# Designing a nanobody against La-related protein 1

The target is isoform 2 of La-related protein 1, possibly just one domain of it.

Target sequence: MGSSHHHHHHSQELLKDYIKRQIEYYFSVDNLERDFFLRRKMDADGFLPITLIASFHRVQALTTDISLIFAALKDSKVVEIVDEKVRRREEPEKWPLPP

Starting nanobody, numbered sequentially along the chain: EVQLVESGGGLVQAGGSLRLSCAASGSTFGINIMGWYRQAPGKQRVVVASILSDGITVYSNSVKGRFTISRDNAKNTVYLQMNSLKPEDTAVYYCWLLLVDFRDYWGQGTQVTVSS

Structure prediction before any mutation:
Amino acid sequence: MGSSHHHHHHSQELLKDYIKRQIEYYFSVDNLERDFFLRRKMDADGFLPITLIASFHRVQALTTDISLIFAALKDSKVVEIVDEKVRRREEPEKWPLPP
Amino acid sequence: EVQLVESGGGLVQAGGSLRLSCAASGSTFGINIMGWYRQAPGKQRVVVASILSDGITVYSNSVKGRFTISRDNAKNTVYLQMNSLKPEDTAVYYCWLLLVDFRDYWGQGTQVTVSS
């Protein structure tokens, strides 16, 4: 029987869920209303580099693998990835701080 | 509701070893992430290593190859074996637990001092 699923697949899906929820939290309305550090780092279109997000210690505690972060966010309803940058899907241009 | 109790800190010579332990009591719900952060004087608290309940580990670059994180799920206990210690490893080490419902908990910290 070579078709059984590994516990690594189960664990990787759980780990991706932790990663997704952590990053979705950063882009939640509740967080963005208070997180001026993040908003100051955003470009005018509301994007943050995925490498900046990966440098946060809470994300580093989950993974150091950028490709796993991409995989975790692929189906997110809260954020979107464009050109290795991440932004909130809904009203993304509302959150950057003025220059 | 959850309590984390660290042990194993202390004073050690550079090049030496210490083993930290942290036991979680209360409702941990089986699937979780445990780990260690550290905070040197005047610096922010930073991740050292973490381990998922199935054994997947993550290490910061500064400790990779020198520190080993492990866990005993039956005891809800995480361990940090710290080898080849350097003065730069001097910090308060905090146990950390992240539950599946995203609540997290911190221990009170244990001092590790590495003398040259």

None of these binders has been made or assayed; every structure and binding effect is a prediction.

## Round 1

We begin with p.Leu52Phe and p.Val58Tyr in CDR2, and p.Val100Pro in CDR3. The variant is predicted to bind worse than the starting nanobody, which remains our working design. It has no reliable pose, so we can only reason from the old contacts. Leu52 and Val58 graze the target, while the backbone of Val100 hydrogen-bonds to target Tyr18 and Arg21. Proline lacks an amide hydrogen and could disturb that arrangement, but either new aromatic ring might also contribute.

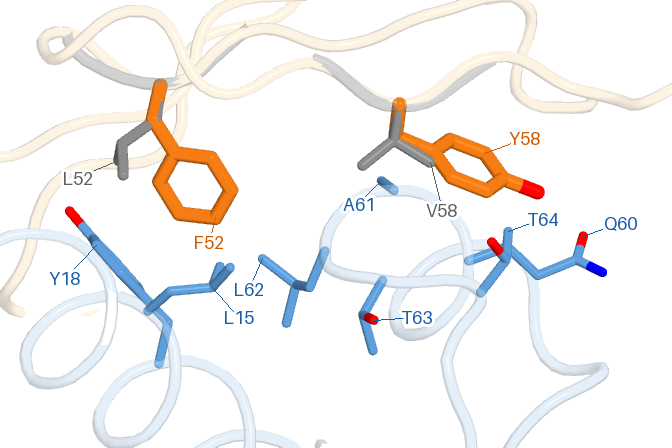
Binder p.Val58Tyr and p.Leu52Phe, laid onto the earlier pose near target Leu15, Tyr18 and Gln60 to Thr64, with old side chains gray, new ones orange and target residues blue. Only one of the repeated predictions is pictured each time, with dashes for its possible hydrogen bonds; some don't hold up in repeat predictions, and the text doesn't count them.

## Round 2

Next come p.Ser50Lys, p.Asp54Asn and p.Tyr59Phe, all in CDR2. Together they are expected to reduce affinity sharply. In the working design, Ser50 hydrogen-bonds to the backbone of target Ala61, Asp54 hydrogen-bonds to target Ser11, and Tyr59 only brushes target Thr64. The variant cannot be placed with confidence. A long, charged lysine may not fit where serine meets the target's backbone, though we cannot separate the three mutations.

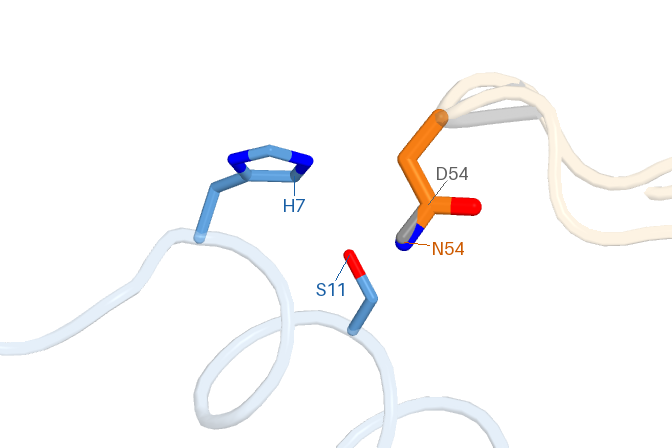
Binder p.Asp54Asn, laid onto the earlier pose near target His7 and Ser11.

## Round 3

The CDR3 mutation p.Leu99Tyr scores below the working design. Leucine and tyrosine alike make only glancing contact with target Tyr18. Elsewhere, binder Ile31 gains a backbone hydrogen bond to that tyrosine, and binder Val100 packs against it. These gains do not explain the decline.

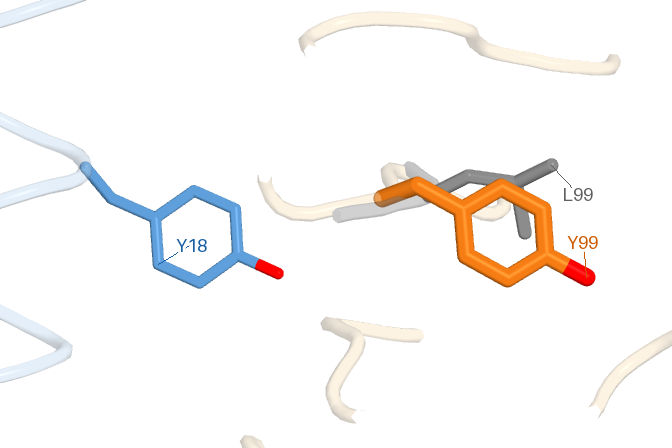
Binder p.Leu99Tyr with target Tyr18.

## Round 4

On its own, p.Val58Ser is predicted to diminish binding. The CDR2 valine lies lightly along target Gln60 to Thr64, and with serine there is no dependable pose. Perhaps this small, branched, nonpolar side chain supports the binding surface more than its faint contacts suggest.

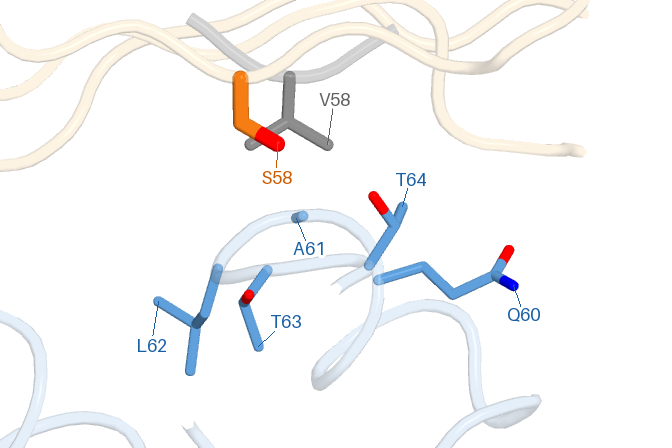
Binder p.Val58Ser with target Gln60 to Thr64.

## Round 5

Now we combine p.Leu52Tyr, p.Val100Ser and p.Asp104Glu. This combination is expected to enhance affinity, and it becomes the working design.

Where Leu52 hardly reaches the target, Tyr52 packs against target Leu14, Leu15 and Tyr18 and hydrogen-bonds to the backbone of target Leu62. Tyrosine suits such a spot, offering a ring for the nonpolar surface and a hydroxyl for the backbone. In CDR3, Ser100 keeps the backbone hydrogen bonds to target Tyr18 and Arg21, and Glu104 keeps the salt bridge to target Arg58. Binder Ile31 and Phe102 also gain contacts with target Tyr18, while binder Asp54 loses its hydrogen bond to target Ser11. The credit belongs to the three mutations jointly.

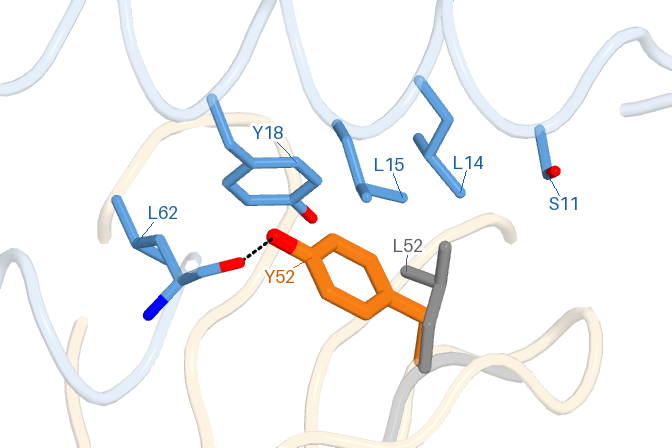
Binder p.Leu52Tyr with target Ser11, Leu14, Leu15, Tyr18 and Leu62.

## Round 6

With p.Val58Pro, the nanobody is expected to be a much weaker binder. Val58 now rests against target Thr63, and the proline variant yields no trustworthy pose. Valine favors an extended backbone, whereas proline tends to interrupt a strand, so the cause may lie in the nanobody's own shape.

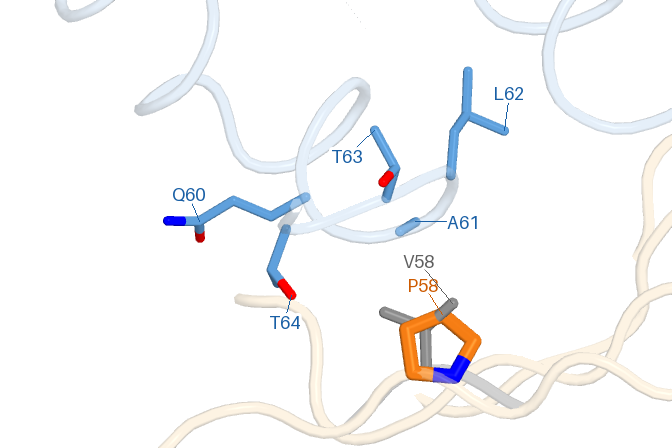
Binder p.Val58Pro, laid onto the earlier pose near target Gln60 to Thr64.

## Round 7

Here p.Ser100Arg is predicted to bind far worse than the working design. Position 100 keeps its backbone hydrogen bond to target Arg21 but loses the one to target Tyr18. Binder Asn32 takes up contact with that tyrosine, while binder Ile31 and Ile33 lose their hold on target Leu14 and Tyr18. A long, positive side chain near target Arg21 may unsettle the surrounding loops.

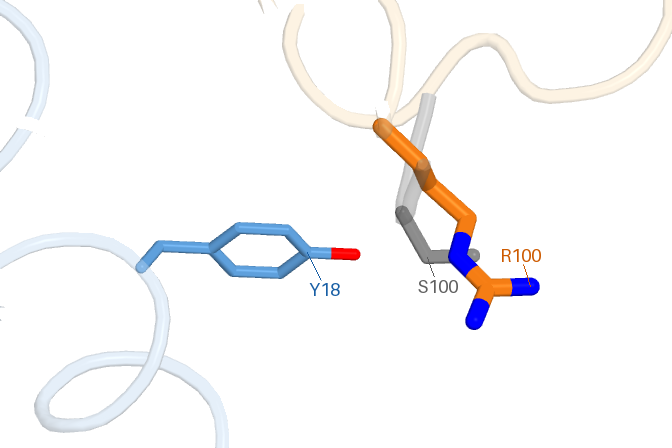
Binder p.Ser100Arg with target Tyr18.

## Round 8

The pair p.Asp54Gly and p.Val58Leu is expected to reduce affinity. Asp54 packs against target Leu14, whereas glycine, with no side chain, merely skims target Tyr18. The pose shifts, and position 58 trades target Thr63 for Leu62. Binder Tyr52 and Ser53 form new hydrogen bonds, but these apparently do not offset the packing lost at binder positions 31, 33 and 54.

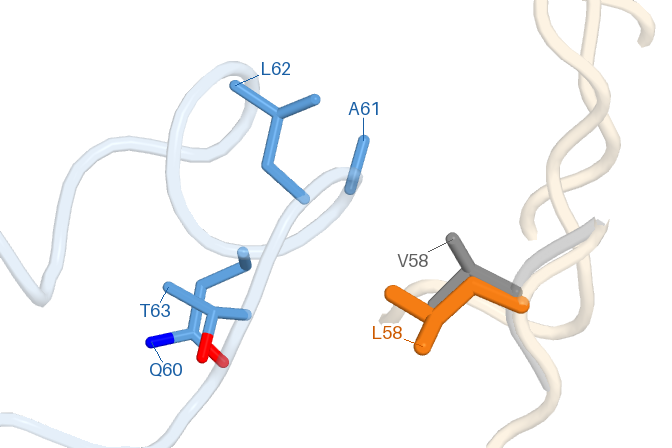
Binder p.Val58Leu near target Gln60 to Thr63, with the old binder laid onto the new pose.

## Round 9

In CDR1, p.Asn32Ser scores far below the working design. Locally it looks attractive: asparagine scarcely meets target Tyr18, while serine packs against it and forms a hydrogen bond. However, binder Ile31 loses its backbone hydrogen bond to that tyrosine, and both Ile31 and Tyr52 of the binder stop packing against target Leu14. With these neighbors, the local gain seems to come at too high a price.

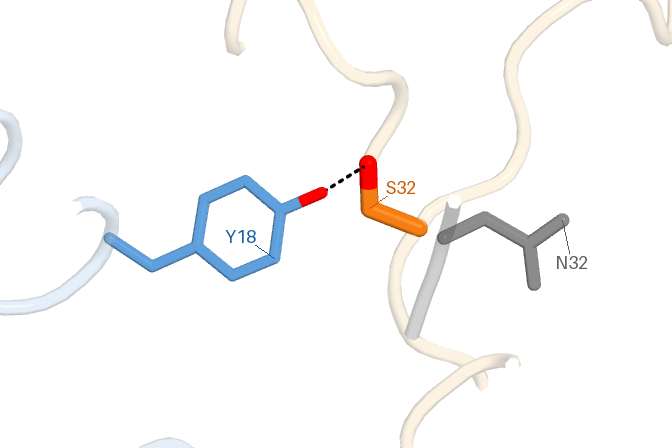
Binder p.Asn32Ser with target Tyr18.

## Round 10

The mutation p.Asp54Glu is predicted to boost binding, and we carry it forward. Aspartate packs against target Leu14, and glutamate reaches both Leu14 and Ser11. The charge is unchanged, so the extra methylene probably helps by extending this CDR2 side chain along the target's helix.

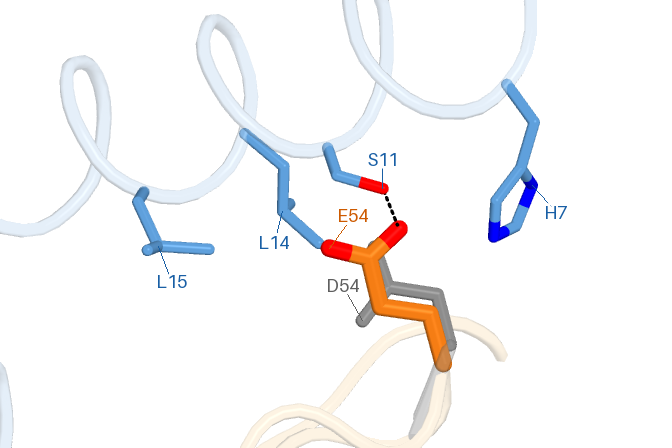
Binder p.Asp54Glu with target His7, Ser11, Leu14 and Leu15.

## Round 11

Taken together, p.Tyr52Trp, p.Glu54Asn and p.Phe102Glu are predicted to diminish binding. The pose shifts. Trp52 covers target Leu14, Leu15, Tyr18 and Leu62 but lacks tyrosine's hydrogen bond to the Leu62 backbone, and the shorter Asn54 hardly reaches target Leu14. In CDR3, Glu102 forms a salt bridge and a backbone hydrogen bond with target Arg58, giving up phenylalanine's packing against target Tyr18, Arg21 and Gln22. The new contacts seem not to repay these losses.

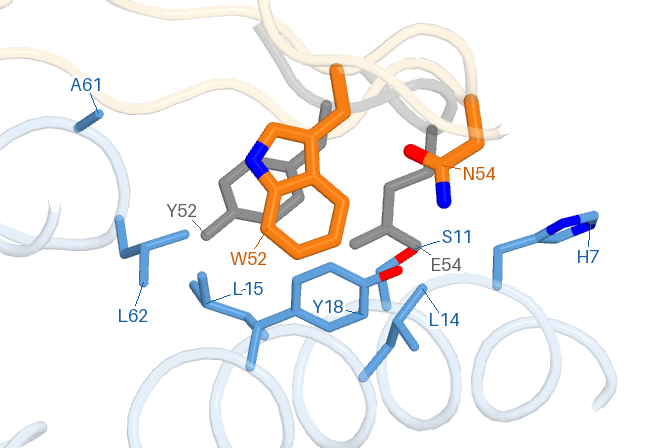
Binder p.Tyr52Trp and p.Glu54Asn with target residues including Leu14, Leu15, Tyr18 and Leu62.

## Round 12

We turn to p.Asn32Ile, p.Tyr52Leu and p.Glu54Asp, a variant expected to be a weaker binder. In a shifted pose, Ile32 finds no lasting contact. Leu52 packs against target Tyr18 and Leu62 without tyrosine's hydrogen bond, and Asp54 only grazes target Leu14 and Tyr18. Shortening position 54 reverses the gain of round 10, which may account for part of the decline.

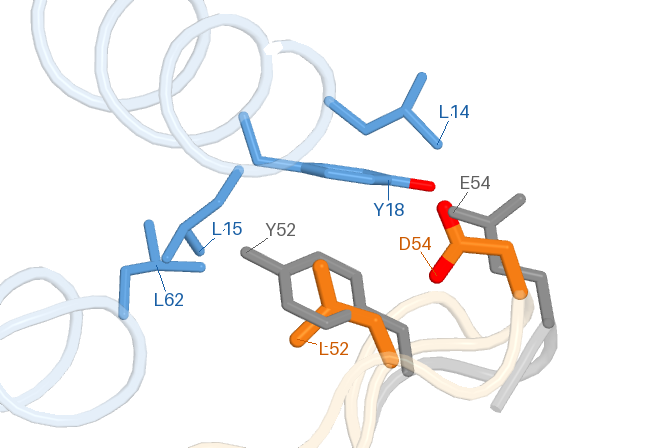
Binder p.Tyr52Leu and p.Glu54Asp near target Leu14, Leu15, Tyr18 and Leu62, with the old binder laid onto the new pose.

## Round 13

Pairing p.Ser50Gly with p.Ser100Glu is expected to reduce affinity substantially. Ser50 hydrogen-bonds to the backbone of target Ala61, and the backbone of Ser100 to target Tyr18 and Arg21. The pose moves, and neither replacement keeps a steady contact. Removing polar anchors from both CDR2 and CDR3 is a plausible cause, although the share of each is unknown.

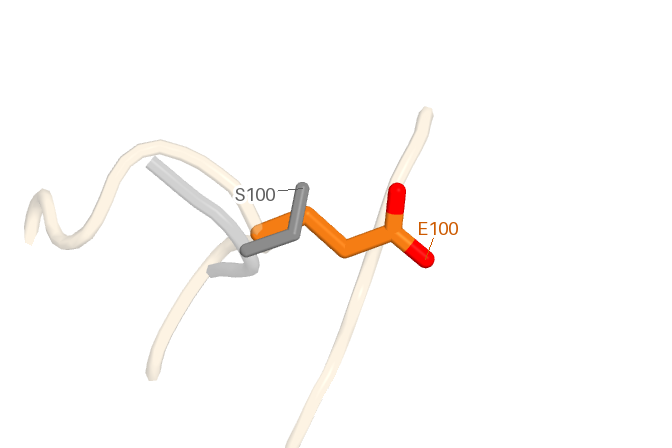
Binder p.Ser100Glu, with the old binder laid onto the new pose and no target residue near enough to draw.

## Round 14

The CDR3 mutations p.Leu99Ile and p.Glu104Tyr give a variant predicted to bind much worse. No reliable pose emerges. Leu99 only brushes target Tyr18, but Glu104 forms the salt bridge to target Arg58, which neutral tyrosine cannot do. That makes the lost charge a natural suspect, without clearing isoleucine.

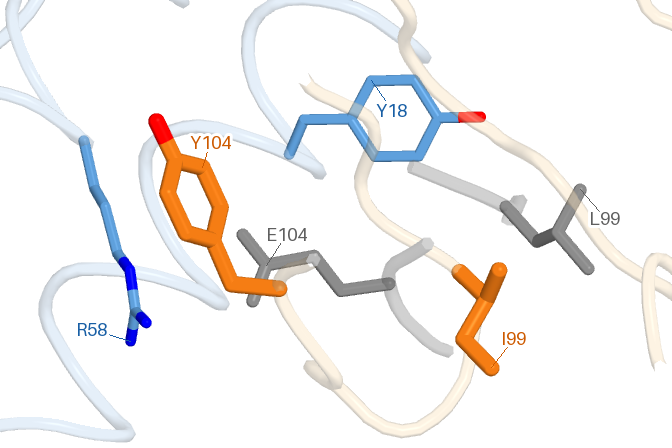
Binder p.Glu104Tyr and p.Leu99Ile with target Tyr18 and Arg58.

## Round 15

A variant carrying p.Ser50Val, p.Ile56Trp and p.Leu99Ala scores far below the working design. Its placement is uncertain. Valine lacks the hydroxyl that serine can offer the backbone of target Ala61, and tryptophan adds bulk where Ile56 packs against target Leu15. Alanine trims a side chain that is hardly in contact. Any of these could matter.

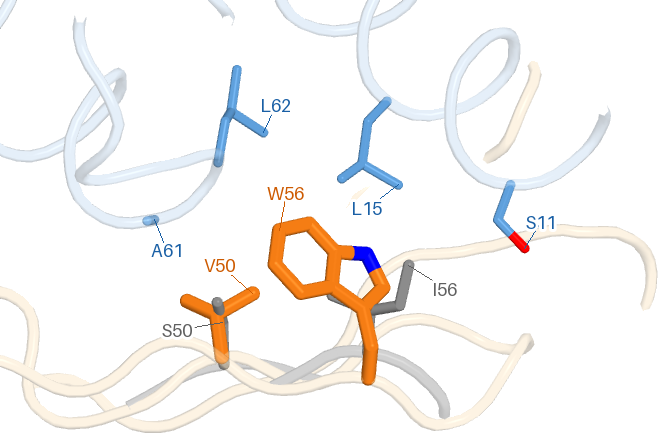
Binder p.Ile56Trp and p.Ser50Val, laid onto the earlier pose near target Ser11, Leu15, Ala61 and Leu62.

## Round 16

Now p.Asn32Ser and p.Tyr52Leu come together. They are predicted to boost binding strongly, and this becomes the working design.

Ser32, like asparagine, only skims target Tyr18. Leu52 keeps the packing against target Leu15 and Tyr18 but gives up the hydrogen bond to the backbone of target Leu62. The larger change is a shift in pose. Binder Ile33 now packs against target Leu62, framework Tyr37 against target His57, and binder Ser50 against target Ala61, while binder Ile31, Val46 and Ile56 each shed some packing.

Recall that both mutations appear in lower-scoring variants, in rounds 9 and 12. Their value seems to depend on context: Ser32, Leu52 and Glu54 together may let the nanobody settle more snugly.

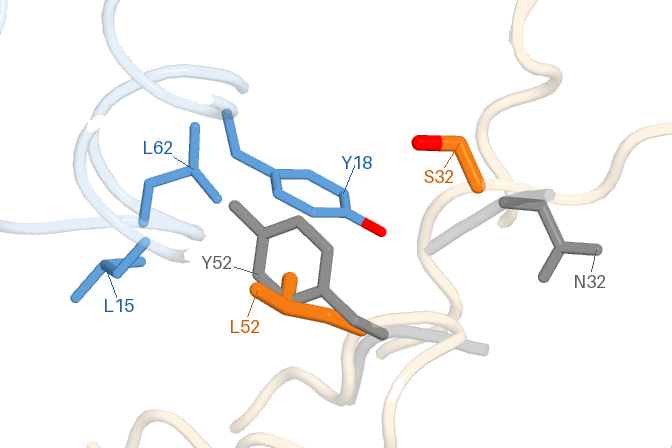
Binder p.Tyr52Leu and p.Asn32Ser near target Leu15, Tyr18 and Leu62, with the old binder laid onto the new pose.

## Round 17

With p.Leu52Val, p.Ile56Gly and p.Glu104Thr, we get a design expected to be a far weaker binder. Val52 keeps target Tyr18 but trades Leu15 for Leu14. Gly56 loses most of isoleucine's packing against target Ser11 and Leu14. Thr104 still lies against target Arg58, but without the salt bridge or glutamate's hydrogen bond to target His57. Lost packing and lost charge pairing may both contribute.

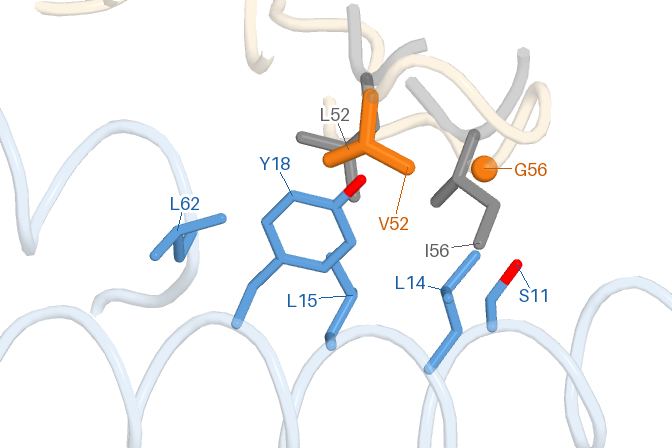
Binder p.Leu52Val and p.Ile56Gly with target Ser11, Leu14, Leu15, Tyr18 and Leu62.

## Round 18

The mutations p.Leu52Arg and p.Phe102Gln are predicted to diminish binding markedly. Arg52 retains target Tyr18 but loses Leu15, bringing a charge to a largely nonpolar patch. Gln102 adds hydrogen bonds to target Gln22 and Arg58 and still touches Tyr25, but lacks the ring's packing against Arg21 and Gln22. Binder Ile33 and Ser53 also let go of target Tyr18. Polar contacts appear to be a poor substitute for the nonpolar packing here.

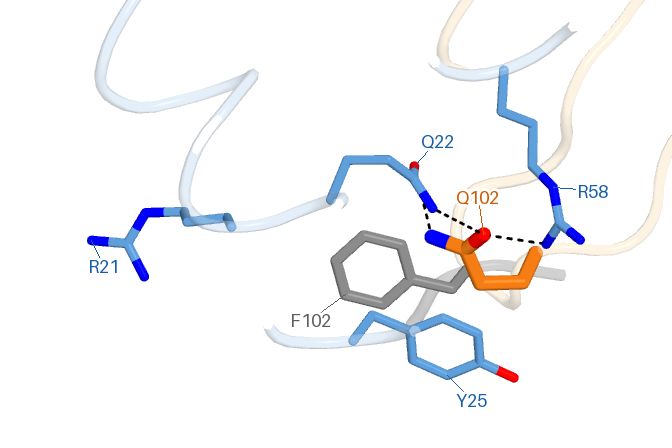
Binder p.Phe102Gln with target Arg21, Gln22, Tyr25 and Arg58.

## Round 19

The CDR2 mutation p.Ile56Met is expected to leave affinity about the same, so we keep isoleucine. Methionine preserves the packing against target Ser11 and Leu14 and also reaches Leu15, while binder Leu52 gains target Leu14. The extra contact brings no clear benefit, possibly because methionine's flexibility offsets it.

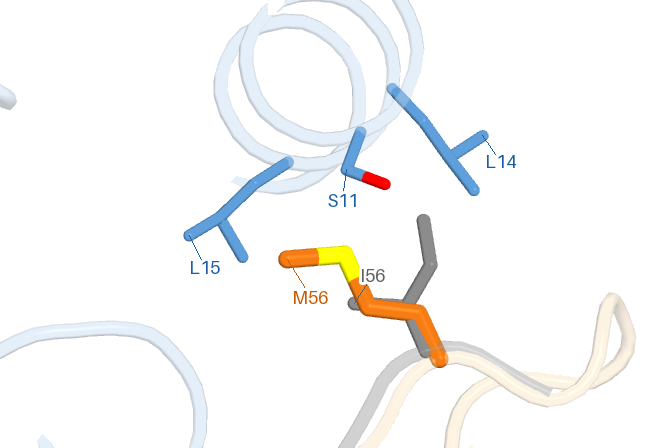
Binder p.Ile56Met with target Ser11, Leu14 and Leu15.

## What the predictions favor

The best design is that of round 16, predicted to bind far better than the start, with a confidently modelled interface. It carries p.Asn32Ser, p.Asp54Glu, p.Val100Ser and p.Asp104Glu, with position 52 back at leucine.

Final sequence: EVQLVESGGGLVQAGGSLRLSCAASGSTFGISIMGWYRQAPGKQRVVVASILSEGITVYSNSVKGRFTISRDNAKNTVYLQMNSLKPEDTAVYYCWLLLSDFREYWGQGTQVTVSS

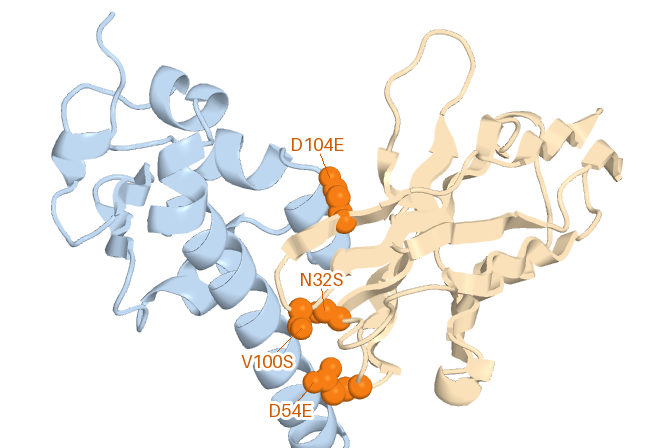
The whole final complex, with the target pale blue, the binder pale orange and side chains that differ from the start as orange spheres.

So what does this target want? Along the helix bearing its Leu14, Leu15 and Tyr18, the predictions favor medium-sized nonpolar side chains: binder Ile33, Leu52, and isoleucine or methionine at 56. Binder Ser53 and Glu54 add hydrogen bonds to target Tyr18, and glutamate's reach is preferred to aspartate's. Binder Phe102 lays a ring against target Arg21, Gln22 and Tyr25.

Along target His57 to Leu62, they favor a small hydrogen-bonding serine at binder position 50, valine at 58, and an acid at 104 to pair with target Arg58. Binder Trp96 and Leu98 pack against that arginine, and framework Tyr37, Val47 and Trp106 complete the surface. Several of these are never varied, so their roles rest on the model alone.

The predictions argue against serine or proline at binder position 58, tyrosine at 99 and arginine at 100. Less directly, since the mutations come in groups, they discourage replacing Ser50, making Phe102 polar or neutralizing Glu104. Finally, they favor Ser32 alongside Leu52 and Glu54, but not alongside Tyr52 and Asp54, so these positions are best chosen together.